An arginine projects from a helix of the target, the T6SS immunity protein Tdi1 domain-containing protein from Marinobacter, beside a patch of hydrophobic side chains. The binder is a nanobody, numbered sequentially along its chain rather than by an antibody scheme. All structures and binding effects described here are computed, not measured.

Target sequence: MRFEEKYKLTDQPEPSEAAFAKFAKDSRWKELVAGVYDSGIFTLCDTSFDNSSLASWDWLIGKETILIGYLAWGDFIYISIEQREIFLVIVQEGGKVSLGDNLESVFDYNLAAERFYSKMMLPDKFKRIQAHLGALSYGQCFIHSPWPMLGNPERDENYRKGNFTEYVDLVGQSWPQLRS

Starting nanobody: QVQLVESGGGVVQPGRSLRLSCAASGSTDLITIMGWYRQAPGKQRELVASIGSSGRNTNYADSVKGRFTISRDNSKNTMYLQMNSLKPEDTAVYYCYAKQAVLERGSLPGTEDYWGQGTQVTVSS

In silico complex, binder last:
Amino acid sequence: MRFEEKYKLTDQPEPSEAAFAKFAKDSRWKELVAGVYDSGIFTLCDTSFDNSSLASWDWLIGKETILIGYLAWGDFIYISIEQREIFLVIVQEGGKVSLGDNLESVFDYNLAAERFYSKMMLPDKFKRIQAHLGALSYGQCFIHSPWPMLGNPERDENYRKGNFTEYVDLVGQSWPQLRS
Amino acid sequence: QVQLVESGGGVVQPGRSLRLSCAASGSTDLITIMGWYRQAPGKQRELVASIGSSGRNTNYADSVKGRFTISRDNSKNTMYLQMNSLKPEDTAVYYCYAKQAVLERGSLPGTEDYWGQGTQVTVSS
Repeated sequence: MRFEEKYKLTDQPEPSEAAFAKFAKDSRWKELVAGVYDSGIFTLCDTSFDNSSLASWDWLIGKETILIGYLAWGDFIYISIEQREIFLVIVQEGGKVSLGDNLESVFDYNLAAERFYSKMMLPDKFKRIQAHLGALSYGQCFIHSPWPMLGNPERDENYRKGNFTEYVDLVGQSWPQLRS
Repeated sequence: QVQLVESGGGVVQPGRSLRLSCAASGSTDLITIMGWYRQAPGKQRELVASIGSSGRNTNYADSVKGRFTISRDNSKNTMYLQMNSLKPEDTAVYYCYAKQAVLERGSLPGTEDYWGQGTQVTVSS
């Protein structure tokens, strides 16, 4: 199942831009719009999105990366240029998992796969949080305060909307201080 | 919890064709890469071909380019290797390989590797 068959665009940045303009050599990728999908369950980034916030993650992801998008929870998907591989970072766990080595696998299969949807997107939790906080805008994610990585239990009432870039930069800086 | 079962090996004459199959069973969601490796007697296991989850992104060893074609049918959880113009140098045990994304919250995410038991391909005149 293609990404755009499962997820629906609900908001987009100004100006509107194709998400993969740097890579777009065929019509499918030129038509995939950067923006907020399903009220923020997933946000697809464009080339103008500030990638400098990922520098704090160099210890995990390296330096030559391209941000593709992120989940409601701030977990993000990037291309490693050196490894020629696509990864998901789970930010509150400080780890990554490979999603394969090409965009077709990610957008024609992986992001719409049932286990990815149920285990990573967390649609039931998303619906609960969105009911209280509203839909996410471009550049926003849901942030649990205090951070679970510091030993705090997760509670729905502890979520707020926040800036994705600022959040992931702070979390990326914090992991080297915490790891043993 | 992925099991890989190869089939389609056998003995053939040079210049003939074989088609290998690898059926994946169990918890087969998010198998991000599948591939074929082979090991000839006295040699190290080498990559023959690999294919991504979309079924379109393929990679081949130089020694098999133009002769072998990898394909993947996600509806059957099965991967294929079409081997044409077989040479004695292609004689080996062929192993199915799969890489799966392990997506868990509350534990470190990771990748699991799975291997089949192997199927013998013998090309002899």

Each trial is compared with the parent sequence, the best design up to that point.

The first trial, V102P, replaces a CDR3 valine that only grazes the target's Val97. The variant is predicted to be an improved binder and becomes the parent sequence. Proline also makes little contact, but the pose shifts. The binder's Asp29 gains a salt bridge with the target's Arg115, meets Ala113, and hydrogen-bonds to Arg115 through its own backbone instead of the arginine's. The binder's Leu30 leaves Ala113 and Phe116. Proline may help by restricting the loop's shape.

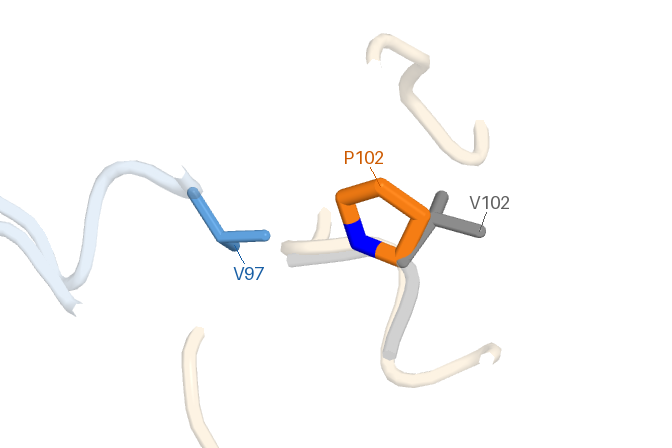
V102P beside Val97, with the old side chain gray, the new one orange and target residues blue. In every panel, a dashed line is a polar contact in that particular model; the text goes by what most predictions agree on, which may be fewer bonds.

D29E lengthens the CDR1 aspartate that lies against the target's Ala113 and Arg115. Carrying it, the binder is expected to attach less firmly. Glutamate keeps the salt bridge but loses the backbone hydrogen bond to Arg115, and the binder's Leu30, Ser53 and Gln100 also lose contacts. The extra methylene probably displaces the backbone, so charge alone is not enough.

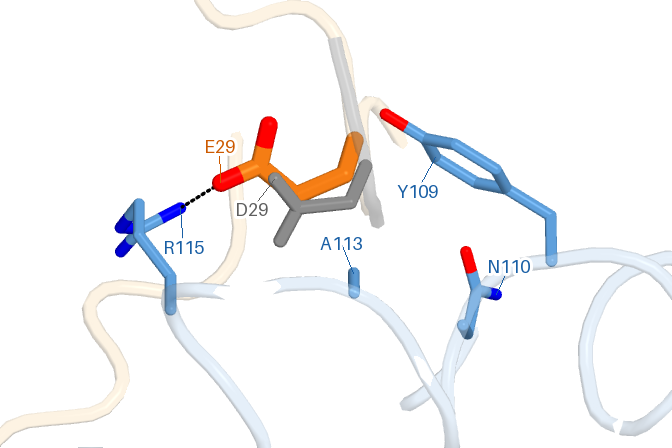
D29E with target residues Tyr109, Asn110, Ala113 and Arg115.

S54T and A101Y are tried together. Ser54 in CDR2 hydrogen-bonds to the target's Asp101 and touches Asn102, while the backbone of Ala101 in CDR3 bonds to Arg115. Modelled binding drops sharply, and no reliable pose emerges. Either larger side chain could crowd a close backbone approach, but this trial cannot separate them.

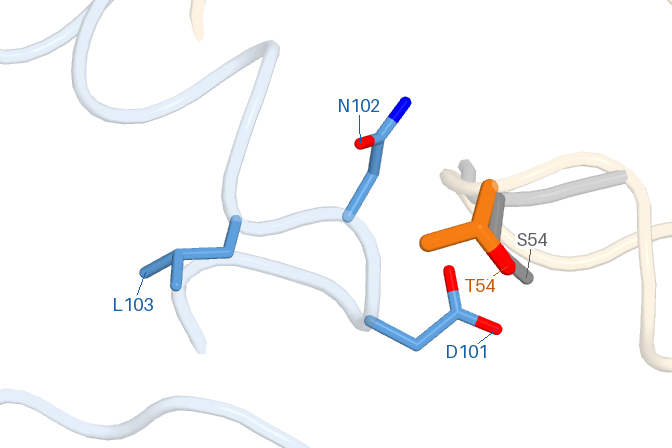
S54T, overlaid on the parent pose, with target residues Asp101, Asn102 and Leu103.

S53R changes a CDR2 serine that hydrogen-bonds to the target's loop at Asp101 and Asn102. The variant is predicted to be a severely compromised binder, with no dependable placement. Although arginine could in principle pair with Asp101, it is probably too long for a site where the two backbones meet.

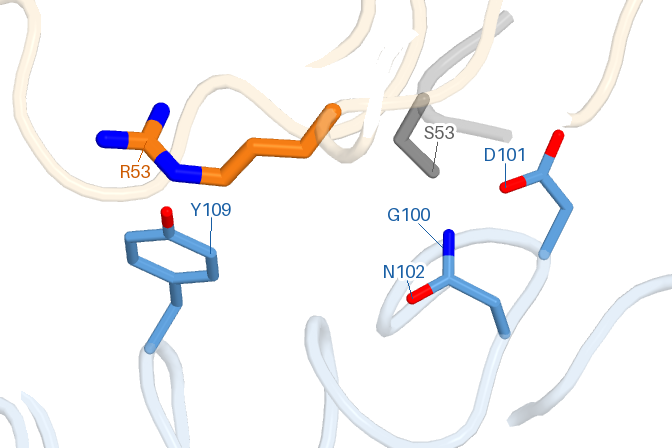
S53R with target residues Gly100, Asp101, Asn102 and Tyr109.

K99V replaces a CDR3 lysine that has no consistent contact with the target. The binder is expected to attach more firmly, and the mutation joins the parent sequence. Valine makes no lasting contact either, so the interface does not explain the gain. A β-branched residue may steady the base of the loop.

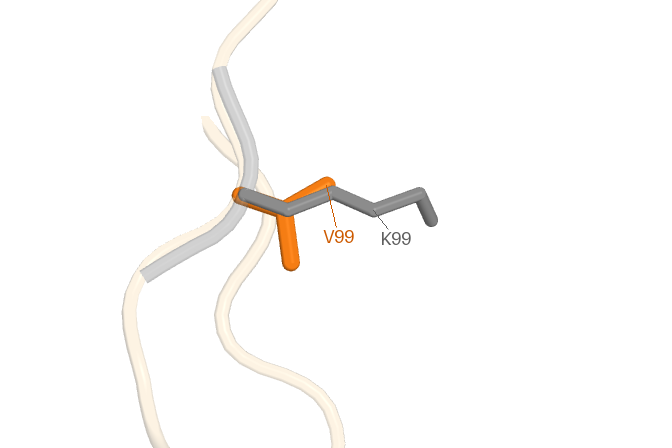
K99V, with no target residue near enough to be drawn.

L103F and L108I alter two CDR3 leucines at once. Leu103 rests on the target's Arg115, Phe116 and Met120, and Leu108 on Ile90, Glu93 and Val97. Binding falls steeply, per the model, and the complex is left uncertain. Both replacements are hydrophobic, which suggests that shape matters here, though neither can be blamed individually.

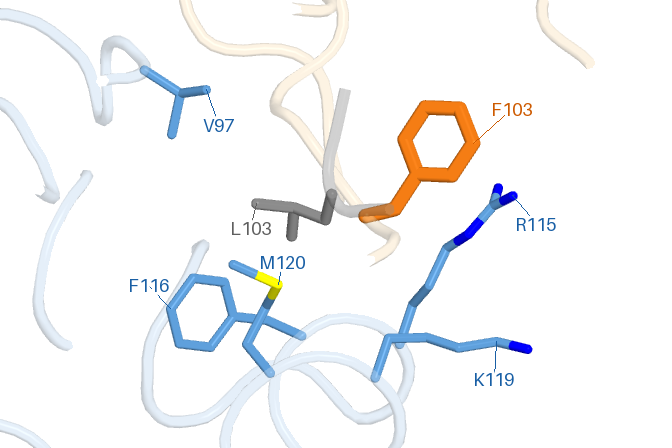
L103F with target residues Val97, Arg115, Phe116, Lys119 and Met120.

G106I adds a side chain to the CDR3 glycine whose backbone hydrogen-bonds to the target's Glu93. The prediction is a much poorer binder without a settled pose. Glycine allows backbone angles that isoleucine disfavors, and the loop may need them to reach Glu93.

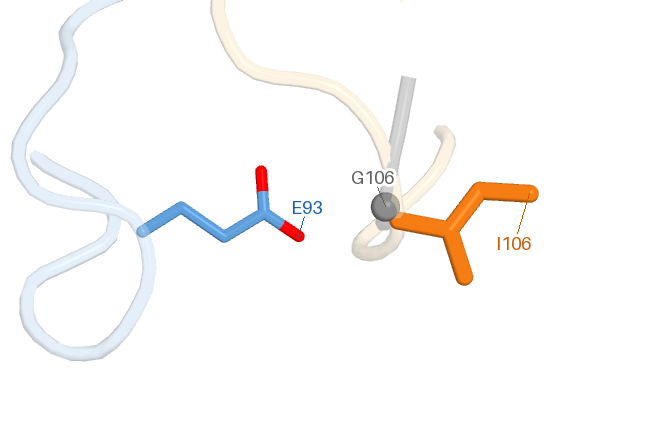
G106I beside the target's Glu93.

Q100E puts a negative charge on the CDR3 glutamine lying against the target's Arg115. The binder is expected to attach far less firmly, and it finds no convincing position. The contacts do not explain this, since an acid might seem to suit arginine. One possibility is repulsion from the binder's Asp29, which already pairs with Arg115.

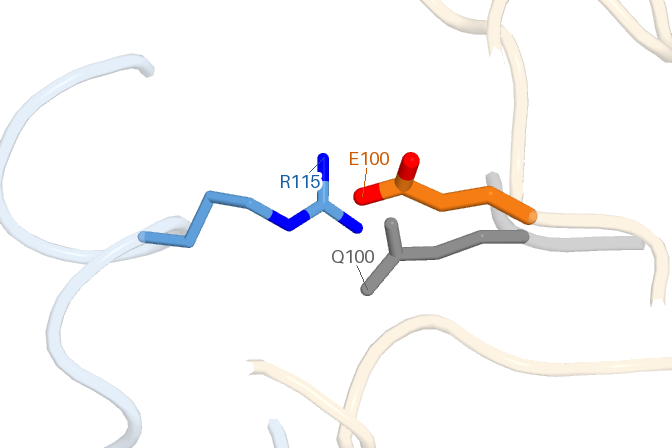
Q100E, overlaid on the parent pose, beside the target's Arg115.

R105Y replaces a CDR3 arginine that forms a salt bridge with the target's Asp75, hydrogen-bonds to the backbone of Lys119 and Met120, and lies along Met120 and Leu122. Computed binding drops heavily, with no trustworthy pose. Tyrosine could supply packing, but it lacks the charge and multiple hydrogen-bond donors that probably anchor the loop.

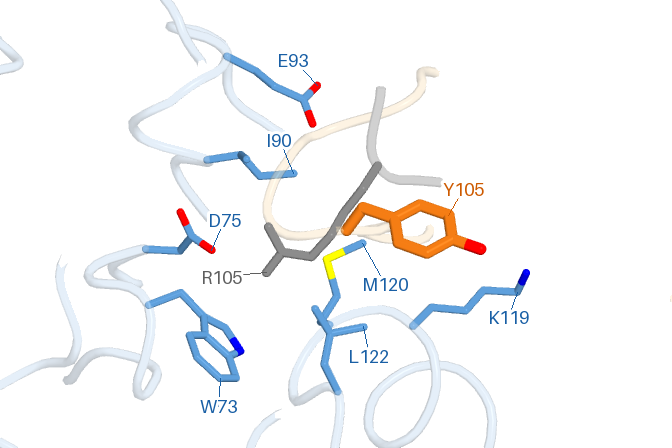
R105Y, overlaid on the parent pose, with target residues including Asp75, Lys119, Met120 and Leu122.

E104N changes the neighboring glutamate, which pairs with the target's Lys119. This variant is predicted to be a badly compromised binder, and its docking is unresolved. Asparagine is shorter and neutral, so loss of the salt bridge is the likely cause.

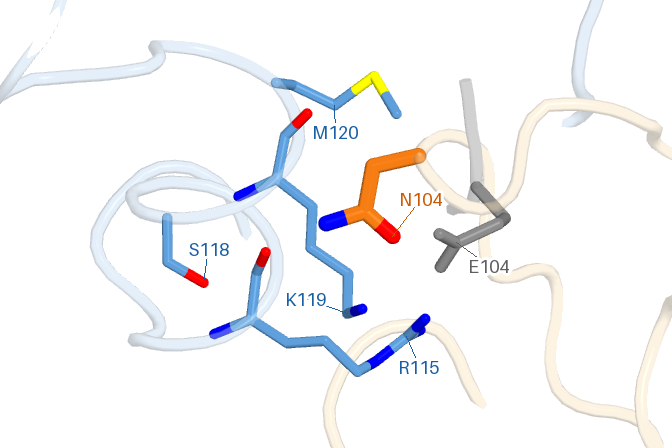
E104N, overlaid on the parent pose, with target residues Arg115, Ser118, Lys119 and Met120.

S53L returns to the serine bonded to the target's Asp101 and Asn102. With leucine there, the binder is expected to hold far less firmly, again without a reliable pose. Charged and nonpolar replacements thus fare alike, and both add bulk and remove the hydroxyl. The position appears to need a small polar residue.

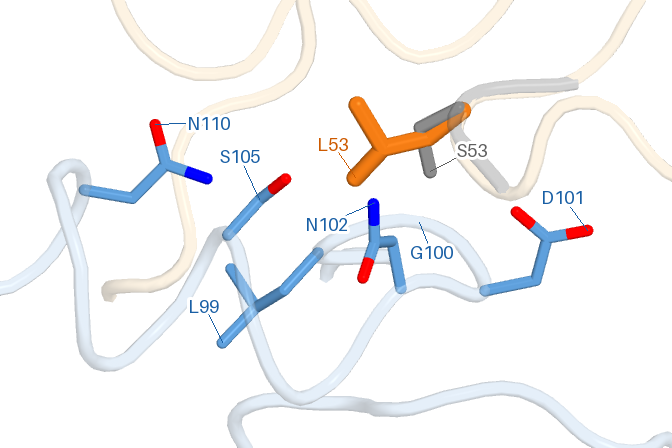
S53L, overlaid on the parent pose, with target residues including Gly100, Asp101 and Asn102.

L30F is paired with S107T. Leu30 in CDR1 touches the target's Leu99 and Asn110 and bonds to the latter through its backbone, while Ser107 in CDR3 only brushes Glu93. Modelled binding rises, and both mutations enter the parent sequence. Phe30 keeps the leucine's contacts and also reaches the target's Phe116, whereas Thr107 remains peripheral. Fuller hydrophobic packing is a plausible reason, but neither mutation is tested alone.

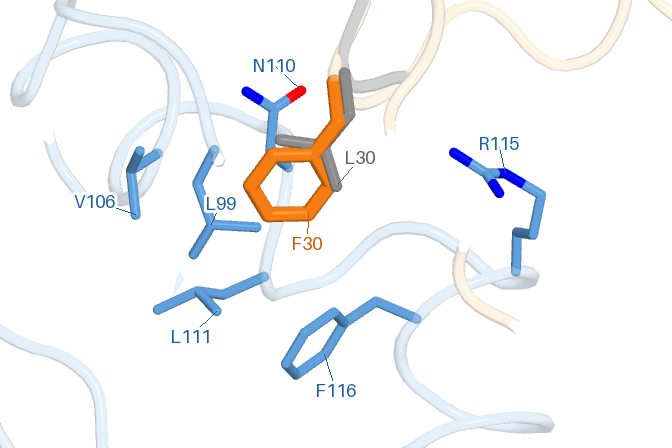
L30F with target residues including Leu99, Asn110 and Phe116.

A101L enlarges the alanine whose backbone bonds to the target's Arg115. The variant is predicted to be a far weaker binder, with no credible placement. Room beside this hydrogen bond is probably limited, which would also fit the earlier result for the pair containing A101Y.

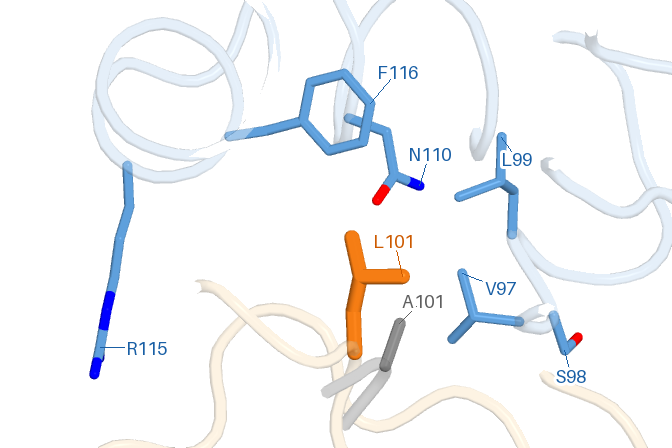
A101L with target residues including Val97, Leu99, Arg115 and Phe116.

D29W replaces the aspartate that now touches the target's Tyr109, Asn110 and Ala113 as well as pairing with Arg115. The binder is expected to attach much less firmly, and its pose becomes uncertain. Tryptophan removes the charge and adds bulk. Together with D29E, this suggests that both aspartate's short reach and its acidity count.

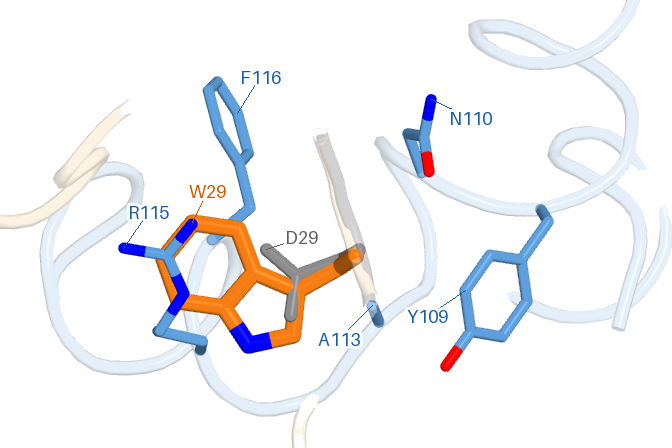
D29W, overlaid on the parent pose, with target residues including Tyr109, Asn110, Ala113 and Arg115.

T32L changes a CDR1 threonine that sits against the target's strand at Leu99 and Gly100. Binding declines sharply in the model, which yields no dependable complex. Leucine would match Leu99 chemically, but it may be too long to lie this close to the strand.

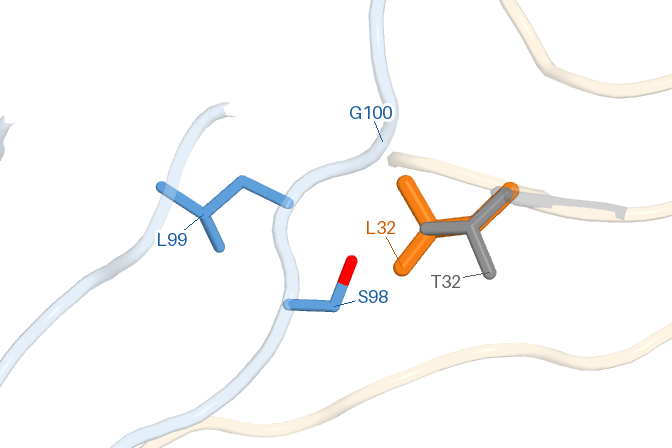
T32L, overlaid on the parent pose, with target residues Ser98, Leu99 and Gly100.

The best design overall carries L30F, K99V, V102P and S107T. It is predicted to bind far better than the starting nanobody, and its interface is modelled with confidence.

Final nanobody: QVQLVESGGGVVQPGRSLRLSCAASGSTDFITIMGWYRQAPGKQRELVASIGSSGRNTNYADSVKGRFTISRDNSKNTMYLQMNSLKPEDTAVYYCYAVQAPLERGTLPGTEDYWGQGTQVTVSS

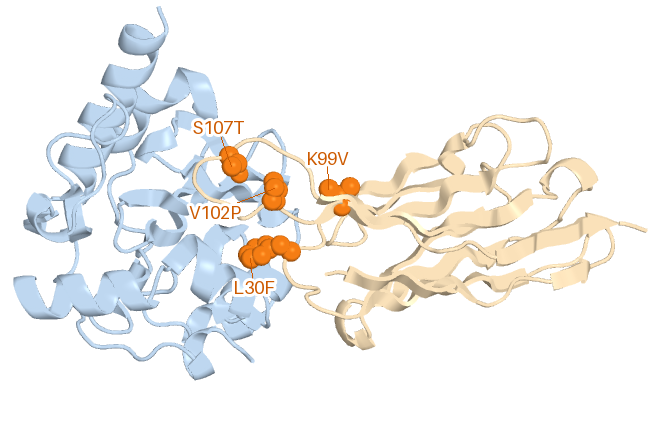
The final complex, with the target pale blue, the binder pale orange and side chains that differ from the start as orange spheres.

For this target, the predictions favor a binder with precisely placed charges: a short acid at position 29 for the target's Arg115, glutamate at 104 for Lys119, and arginine at 105 for Asp75 and the backbone of Lys119 and Met120. Between these, the target's Ile90, Val97, Leu99, Phe116 and Met120 are covered by the binder's Phe30, Leu103 and Leu108, although the evidence for those three comes from paired mutations. Proline at 102 and valine at 99 are favored too, perhaps for their effect on CDR3 shape.

Where the chains approach closely, the predictions favor small binder residues: serines at 53 and 54 against the target's Asp101 and Asn102, threonine at 32, alanine at 101 and glycine at 106. The changes to avoid are added bulk at these positions (least certain at 54), loss of a salt-bridging charge, a longer acid at 29, and an acid in place of Gln100.